# Nanobody mutations at the surface of a biofilm growth-associated repressor

The target was the biofilm growth-associated repressor, a bacterial protein.

Target sequence: MSRNEMTASYLKALGHPVRLMIARELIHGQKCVGEVESTLNIRQANASQHLSILKINGIVDCIRKGNLKCYFLKEPKKIEQLLDILERYQ

The binder was a nanobody (VHH), numbered sequentially along its chain rather than by an antibody scheme.

Starting sequence: QVQLQESGGGLVQPGGSLRLSCAASGSIVDDYIMGWYRQDPGKGRELVALIRYSGRTDYAGSVKGRFTISRDNAKNTVYLEMSSLKPEDTAVYYCNARRPDEGGRLLDFWGQGTQVTVSS

Here is the predicted structure of the unmutated complex.
Amino acid sequence: MSRNEMTASYLKALGHPVRLMIARELIHGQKCVGEVESTLNIRQANASQHLSILKINGIVDCIRKGNLKCYFLKEPKKIEQLLDILERYQ
Amino acid sequence: QVQLQESGGGLVQPGGSLRLSCAASGSIVDDYIMGWYRQDPGKGRELVALIRYSGRTDYAGSVKGRFTISRDNAKNTVYLEMSSLKPEDTAVYYCNARRPDEGGRLLDFWGQGTQVTVSS
Repeated sequence: MSRNEMTASYLKALGHPVRLMIARELIHGQKCVGEVESTLNIRQANASQHLSILKINGIVDCIRKGNLKCYFLKEPKKIEQLLDILERYQ
Repeated sequence: QVQLQESGGGLVQPGGSLRLSCAASGSIVDDYIMGWYRQDPGKGRELVALIRYSGRTDYAGSVKGRFTISRDNAKNTVYLEMSSLKPEDTAVYYCNARRPDEGGRLLDFWGQGTQVTVSS
């Protein structure tokens, strides 16, 4: 995969309002699917779908805590800085 | 592990100003979300101010407009500039450094605290 294709996939994964909200919620540390769902007031099935997209594209990873899946940003500092830059053009 | 040492507390008259400092060692402050918290005796710690990775800041409503958090990466130090101080600002002030580890587990580090007393 070319450098531009990888970058495009990364940006495409973040290019959704719900996934942007999830990414911001994870800046401060891991959250389990139920926490993401309740904090963002979205259904668990939708939260899981969005988290899977972020995971497939290398933005988040997950760990198991008991019977729960909990997600975290692989690069929380870089993600926050990226989002802050993008907000300056709004 | 980051270690945090607060300083700059003391006794001040209402309407006065103080600058609290939080010197960090063992890690750079830029890799953490840094914050100031305060605590009255017998109560939990309440957030006063945060400075995020990007440098953006957040404040408790009770201090907004009067307090300013800042970060000096060259000195590896975080500051809380406090102005228009009121008796209700009297508390022990704690510096906090927070980040996730490689597995996403939240790590919190605290200083020992510095007393701020606002009274005539």

The site on the target combined helical residues (Arg24, Ile27, His28, Pro76, Lys77, Glu80, Gln81, Asp84 and Glu87), loop residues Gly29 and Gln30, and strand residues Ile63 and Phe72. All structures and effects reported here were predicted by a model and remain unverified by experiment. Each trial made one mutation in the incumbent, the best design up to that point, and was compared with it.

## CDR2 and the CDR3 flank

When Tyr53→Arg was modeled in trial 1, the complex was destabilized. The binder's Tyr53, in CDR2, had rested against the target's Ile27, Pro76, Lys77 and Glu80, with a backbone hydrogen bond to Glu80. The variant could not be placed with confidence. A flexible, charged chain was probably a poor substitute for a broad ring on this partly nonpolar patch.

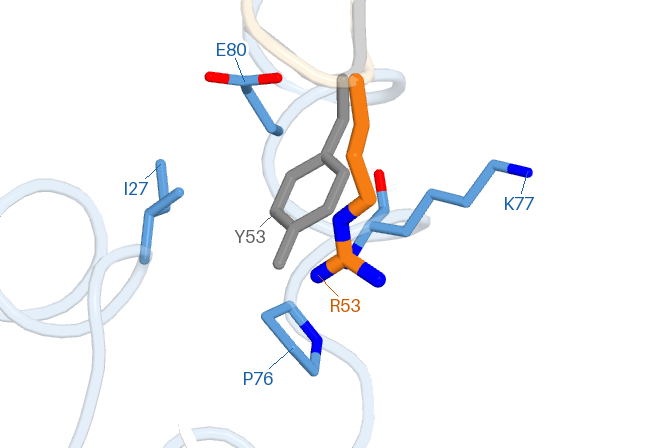
Tyr53→Arg overlaid on the earlier pose near Ile27, Pro76, Lys77 and Glu80, with the old side chain gray, the new one orange and target residues blue. In every panel, a dashed line is a polar contact in that particular model; the description keeps to bonds found in a majority of the models.

Making Leu106→Phe in trial 2 lowered predicted binding. The CDR3 leucine had only grazed the target's His28, and the phenylalanine variant had no reliable docked arrangement. So light a contact did little to explain the loss, although a larger ring may have been hard to accommodate.

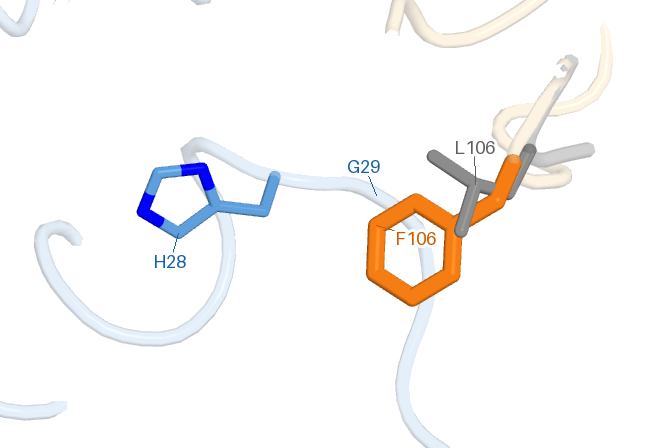
Leu106→Phe beside the target's His28 and Gly29.

In trial 3, the interface with Arg56→Gln was likely worse than the incumbent's. This CDR2 arginine had lain against the target's Asp84 and formed salt bridges with Asp84 and Glu87, despite the like charge of the target's Arg24 nearby. The variant's placement was uncertain. Neutral glutamine could not form salt bridges, which suggested that attraction to the acids had outweighed any repulsion.

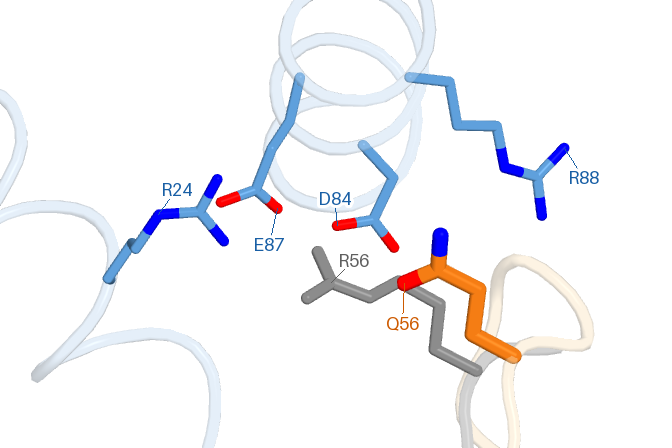
Arg56→Gln with the target's Arg24, Asp84, Glu87 and Arg88.

For the Arg52→Ile variant in trial 4, predicted affinity fell. Arg52, also in CDR2, had packed against the target's Glu80 and paired with its charge. The model found no dependable position for the variant. Short, branched isoleucine plausibly lacked both the reach and a polar tip to engage this surface.

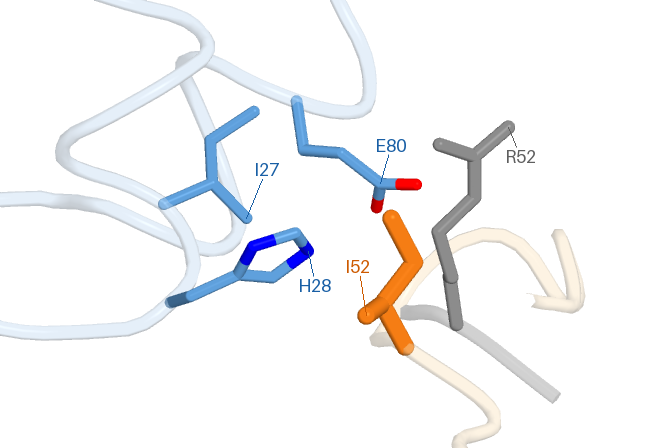
Arg52→Ile near the target's Ile27, His28 and Glu80.

Carrying Tyr53→Leu in trial 5, the nanobody was expected to bind less readily. Leucine retained nonpolar character at the position facing the target's Ile27, Pro76, Lys77 and Glu80, yet no convincing complex emerged. Hydrophobicity alone was apparently insufficient, and the size and flat face of tyrosine may have mattered.

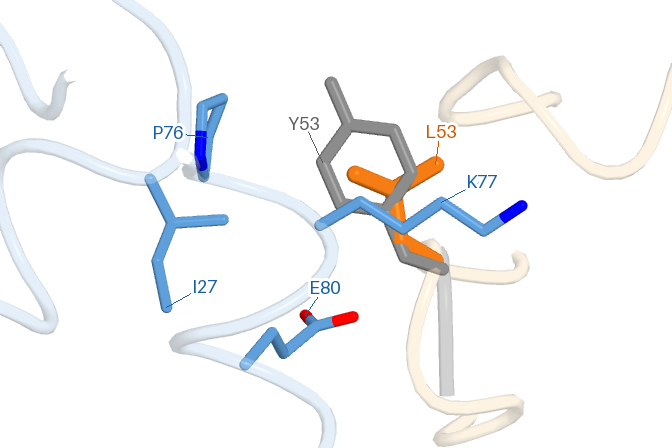
Tyr53→Leu overlaid on the earlier pose, with the target's Ile27, Pro76, Lys77 and Glu80.

Arg105→Glu, in trial 6, yielded a binder predicted to grip less firmly than the incumbent. The CDR3 arginine had made only marginal contact with the target's Gln30, and the variant's docking was unresolved. The contacts did not account for this result, but reversing a charge could have been unfavorable near so acidic a site.

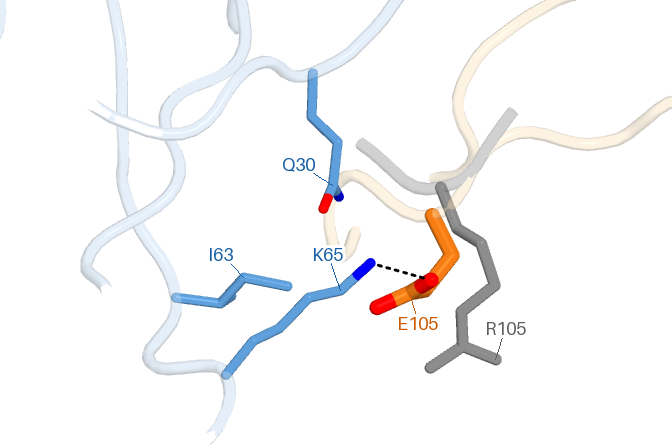
Arg105→Glu near the target's Gln30, Ile63 and Lys65.

When Leu106→Pro was modeled in trial 7, the complex was stabilized, and the variant became the incumbent. Leucine had brushed the target's His28, and proline brushed both His28 and Gly29. Elsewhere, the binder's Ser54 gained packing against the target's Gln81 while losing its packing and backbone hydrogen bond with Glu80. Because the direct contacts stayed faint, proline may have acted by restricting the CDR3 backbone, which neither leucine nor phenylalanine would do to the same degree.

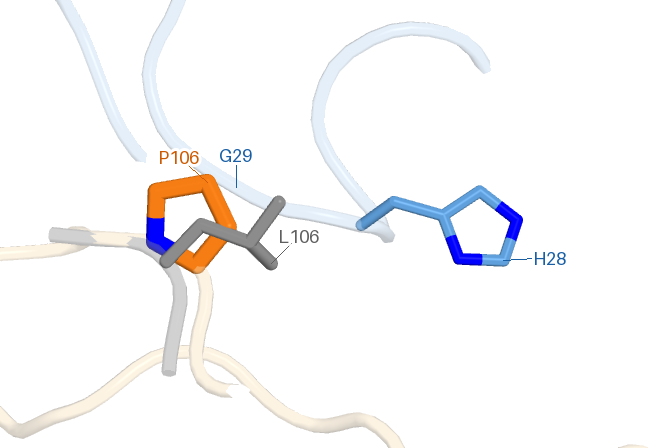
Leu106→Pro beside the target's His28 and Gly29.

## Around the target's Lys77, Glu80 and Phe72

Introducing Asp30→Glu in trial 8 reduced predicted binding. The CDR1 aspartate had held the target's Lys77 through a salt bridge and a backbone hydrogen bond, whereas glutamate scarcely reached it. The binder's Ser54 recovered its backbone hydrogen bond to Glu80 without offsetting the loss. With charge unchanged, the extra methylene had probably disturbed the local geometry.

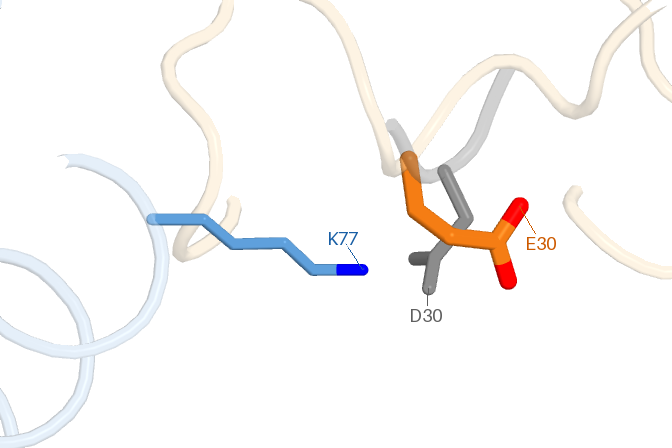
Asp30→Glu and the target's Lys77.

In trial 9, the predicted interface with Arg52→Asn was far worse than the incumbent's. Arginine had supplied packing and a salt bridge to the target's Glu80, and the asparagine variant could not be docked reliably. Asparagine was polar where isoleucine had been nonpolar, but both were short, which pointed to reach as a likely requirement.

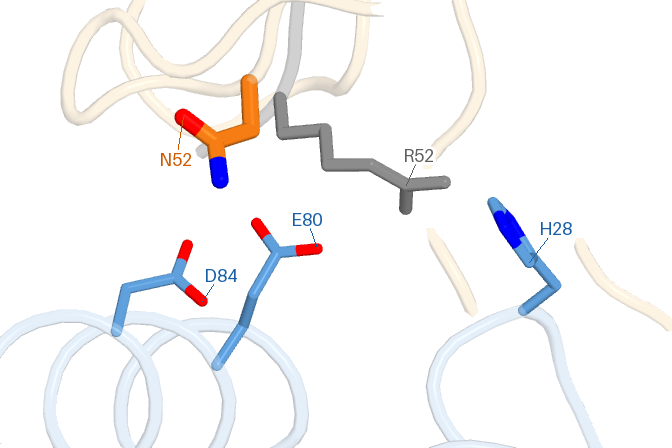
Arg52→Asn overlaid on the earlier pose near the target's His28, Glu80 and Asp84.

For the Gly103→Ile variant in trial 10, predicted affinity rose, and it replaced the incumbent. The CDR3 glycine had offered a backbone hydrogen bond to the target's Gln30. Isoleucine preserved that bond and added packing against the target's Phe72. The gain most likely came from covering an aromatic surface that glycine, with no side chain, had left unused.

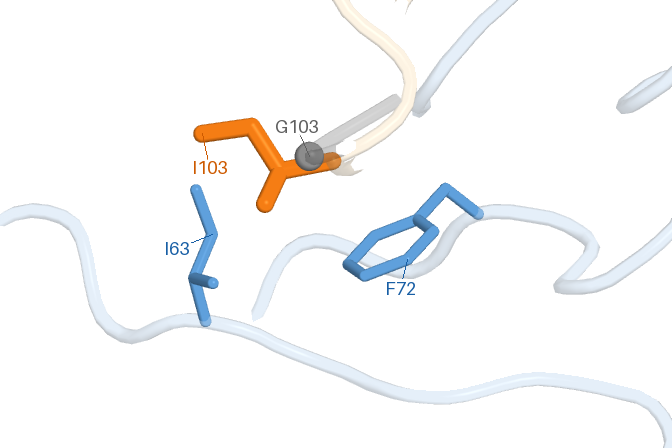
Gly103→Ile with the target's Ile63 and Phe72.

## CDR2 and CDR1 against the target helices

With Arg56→Ser in trial 11, the nanobody was predicted to bind less readily. In this incumbent, arginine had packed against the target's Asp84 and formed a salt bridge with it. Serine instead made hydrogen bonds to the target's Asp84 and Arg88. The binder's Arg52 acquired a salt bridge to Asp84 but lost a hydrogen bond to His28, and its Tyr53 came away from Pro76. These new polar contacts apparently did not replace a long, positive side chain at position 56.

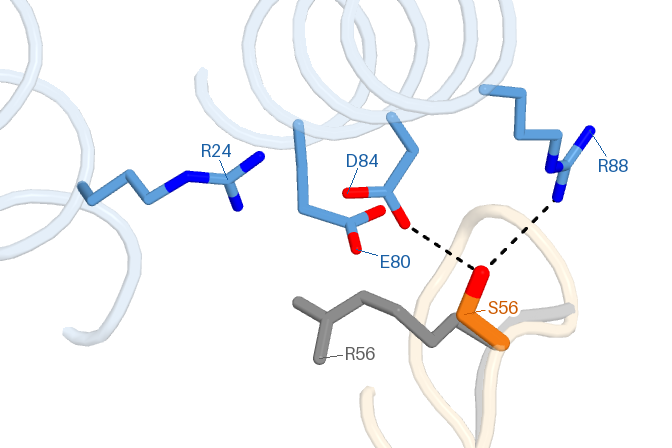
Arg56→Ser among the target's Arg24, Glu80, Asp84 and Arg88.

Tyr53→Lys, in trial 12, gave a binder with a far weaker predicted grip. Tyrosine had lain against the target's Pro76, Lys77 and Glu80 and made a backbone hydrogen bond to Glu80. The lysine variant had no trustworthy placement. Its charge may have been unwelcome beside Lys77, but the feature missing from arginine, leucine and lysine alike was an aromatic ring.

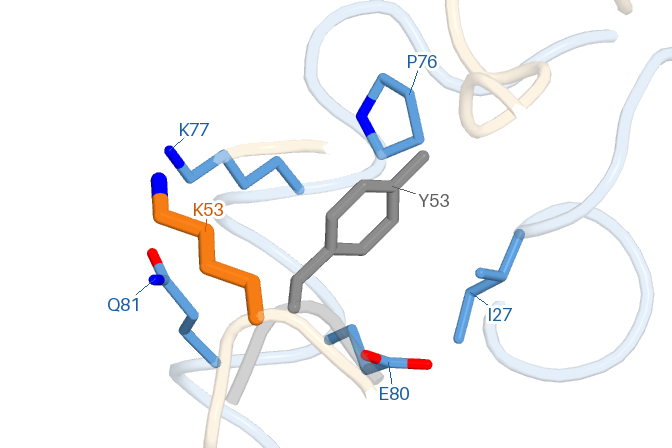
Tyr53→Lys overlaid on the earlier pose, with the target's Ile27, Pro76, Lys77, Glu80 and Gln81.

When Ser54→Thr was modeled in trial 13, the complex was strongly destabilized. The CDR2 serine had sat against the target's Gln81 and Asp84, hydrogen bonding to Asp84. Threonine kept the packing and added packing and a backbone hydrogen bond with Glu80, but lost the bond to Asp84. The binder's Tyr53 exchanged Pro76 for Ile27, and its Arg52 lost the hydrogen bond to His28. The added methyl group may have shifted the loop, although these trades did not clearly explain so large a penalty.

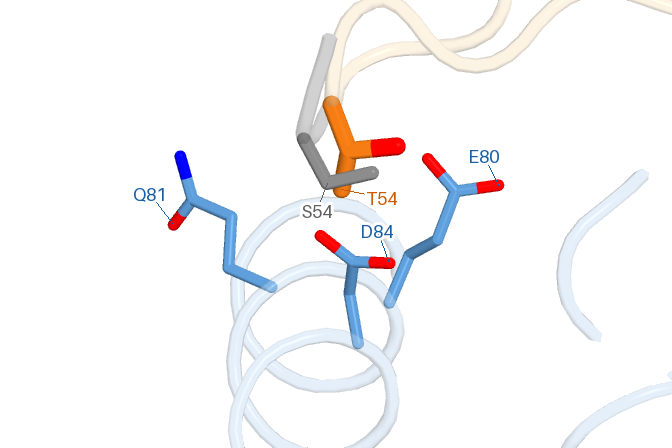
Ser54→Thr against the target's Glu80, Gln81 and Asp84.

Making Ile33→Ser in trial 14 lowered predicted binding. The CDR1 isoleucine had packed against the target's His28, which serine only skimmed, and the binder's Tyr53 also lost contact with Pro76. Nonpolar bulk at position 33 probably both covered the target surface and supported neighboring CDR2.

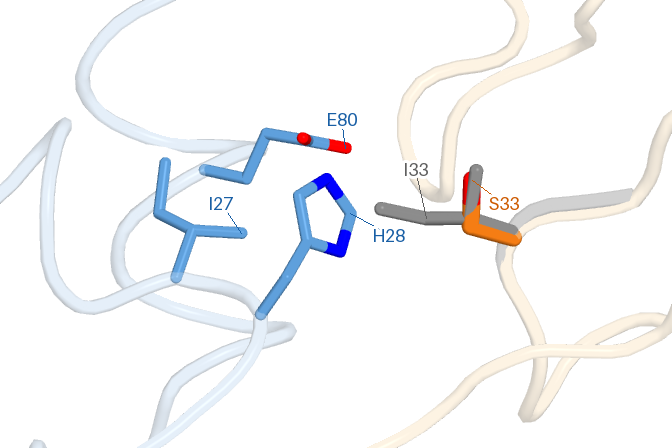
Ile33→Ser near the target's Ile27, His28 and Glu80.

In trial 15, the interface with Arg52→Tyr was likely better than the incumbent's, and the mutation was carried forward. Arginine had hydrogen bonded to the target's His28 and made packing and ionic contacts with Glu80. Tyrosine retained a hydrogen bond to His28 and packed against Ile27, His28 and Glu80. The binder's Arg56 now formed a salt bridge to Glu80, and its Ser54 switched its hydrogen bond from Asp84 to Glu80. The binder lost the salt bridge from Asp30 to Lys77 and the packing of Tyr53 on Pro76.

Positive charge was therefore dispensable at position 52. Unlike isoleucine and asparagine, tyrosine shared arginine's long reach and polar tip, and its ring probably covered the surface more fully.

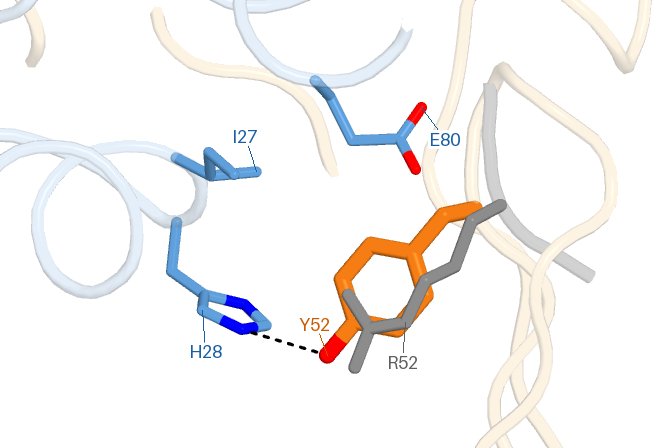
Arg52→Tyr against the target's Ile27, His28 and Glu80.

For the Arg56→Gln variant, retested on the new incumbent in trial 16, predicted affinity fell sharply. Arginine's salt bridge to the target's Glu80 gave way to slight contact with Glu80 and Asp84. The binder's Tyr52 lost its packing against Ile27, while its Asp30 regained the salt bridge to Lys77. The penalty was larger than in trial 3, plausibly because position 52 no longer offered another positive charge to the acidic helix.

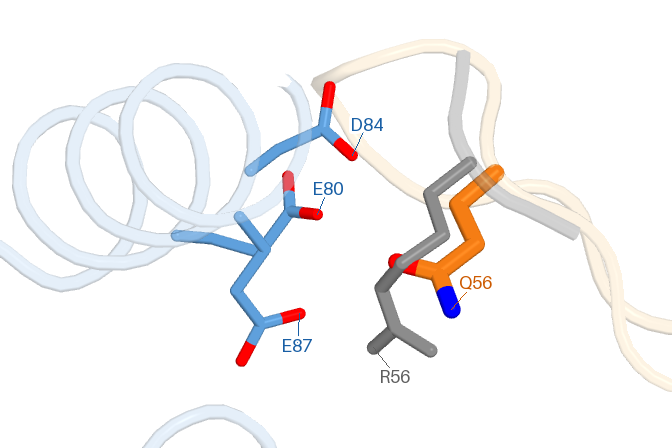
Arg56→Gln near the target's Glu80, Asp84 and Glu87.

## The target's Gln30 loop and Lys77

Bearing Gly104→Val in trial 17, the nanobody was expected to bind far less readily. The CDR3 glycine had formed a hydrogen bond with the target's Gln30, backbone to backbone, whereas valine hardly met that residue. The binder's Ile103 also lost its backbone hydrogen bond to Gln30, and its Pro100 moved from Gly29 to Ile27 and His28. Recovery of the salt bridge between the binder's Asp30 and the target's Lys77 did not compensate. The branched side chain had probably forced CDR3 out of register.

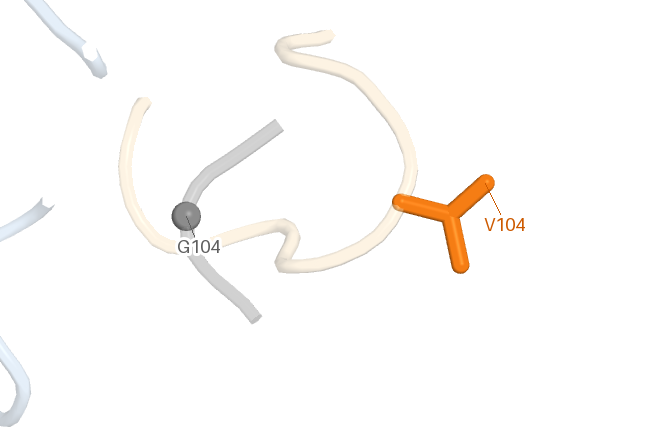
Gly104→Val with the old binder overlaid on the new pose and no target residue close enough to be drawn.

Gly104→Leu, in trial 18, produced a binder predicted to grip far less firmly. Leucine still made a backbone hydrogen bond to the target's Gln30, but the pairing of the two backbones was gone. Valine had lost the same pairing, suggesting that it depended on a close approach or loop conformation that suited glycine.

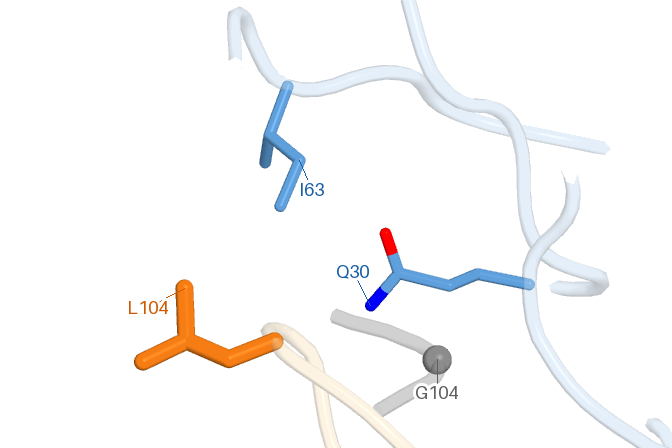
Gly104→Leu near the target's Gln30 and Ile63, with the old binder overlaid on the new pose.

When Asp31→Ala was modeled in trial 19, the complex was greatly destabilized. The CDR1 aspartate had formed a salt bridge with the target's Lys77, and the alanine variant could not be positioned with confidence. Since the binder's Asp30 no longer made that ionic contact in the incumbent, the mutation probably left Lys77 without a charged partner.

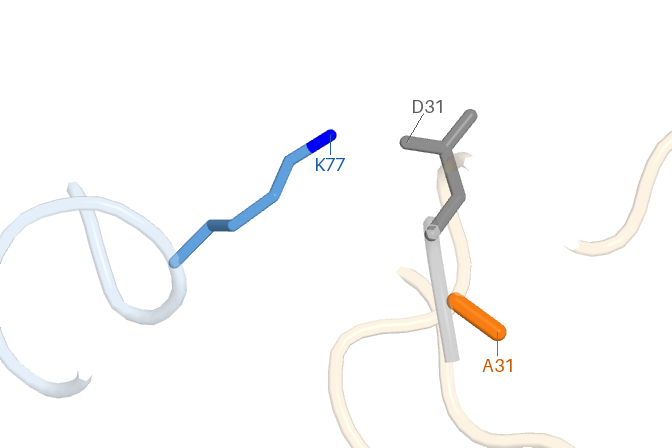
Asp31→Ala and the target's Lys77.

## The resulting complex

The best design overall came from trial 15 and carried Leu106→Pro + Gly103→Ile + Arg52→Tyr. It was predicted to bind far better than the starting nanobody, with moderate confidence in the modeled interface.

Final sequence: QVQLQESGGGLVQPGGSLRLSCAASGSIVDDYIMGWYRQDPGKGRELVALIYYSGRTDYAGSVKGRFTISRDNAKNTVYLEMSSLKPEDTAVYYCNARRPDEIGRPLDFWGQGTQVTVSS

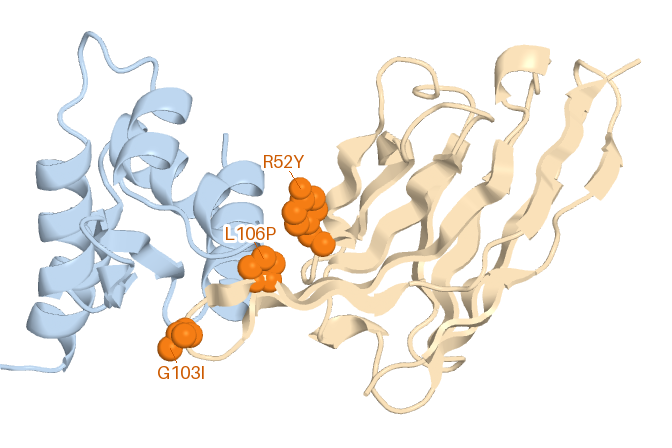
The whole final complex, with the target pale blue, the binder pale orange and side chains that differ from the start as orange spheres.

## What the target favors in a binder

The predictions favored an aromatic center in CDR2, with the binder's Tyr52 covering the target's Ile27, His28 and Glu80, and its Tyr53 lying against Lys77 and Glu80. Nonpolar Ile33 in CDR1 added packing on the target's Ile27. Around this center, they favored complementary charges and small polar groups: binder Arg56 toward the acidic helix, Ser54 hydrogen bonding to Glu80, and aspartates at positions 30 and 31 facing Lys77.

In CDR3, they favored a nonpolar side chain at position 103 against the target's Phe72, glycine at 104 for backbone pairing with Gln30, and proline at 106. The binder's Pro100 packed against the target's Gly29 and Pro76, but was never varied.

The modeled results argued against short side chains at binder position 52, nonaromatic ones at 53, a small polar one at 33, loss of charge at 31 or 56, and charge reversal at 105. They also disfavored added bulk at 104 and 106, and even one extra carbon at 30 or 54.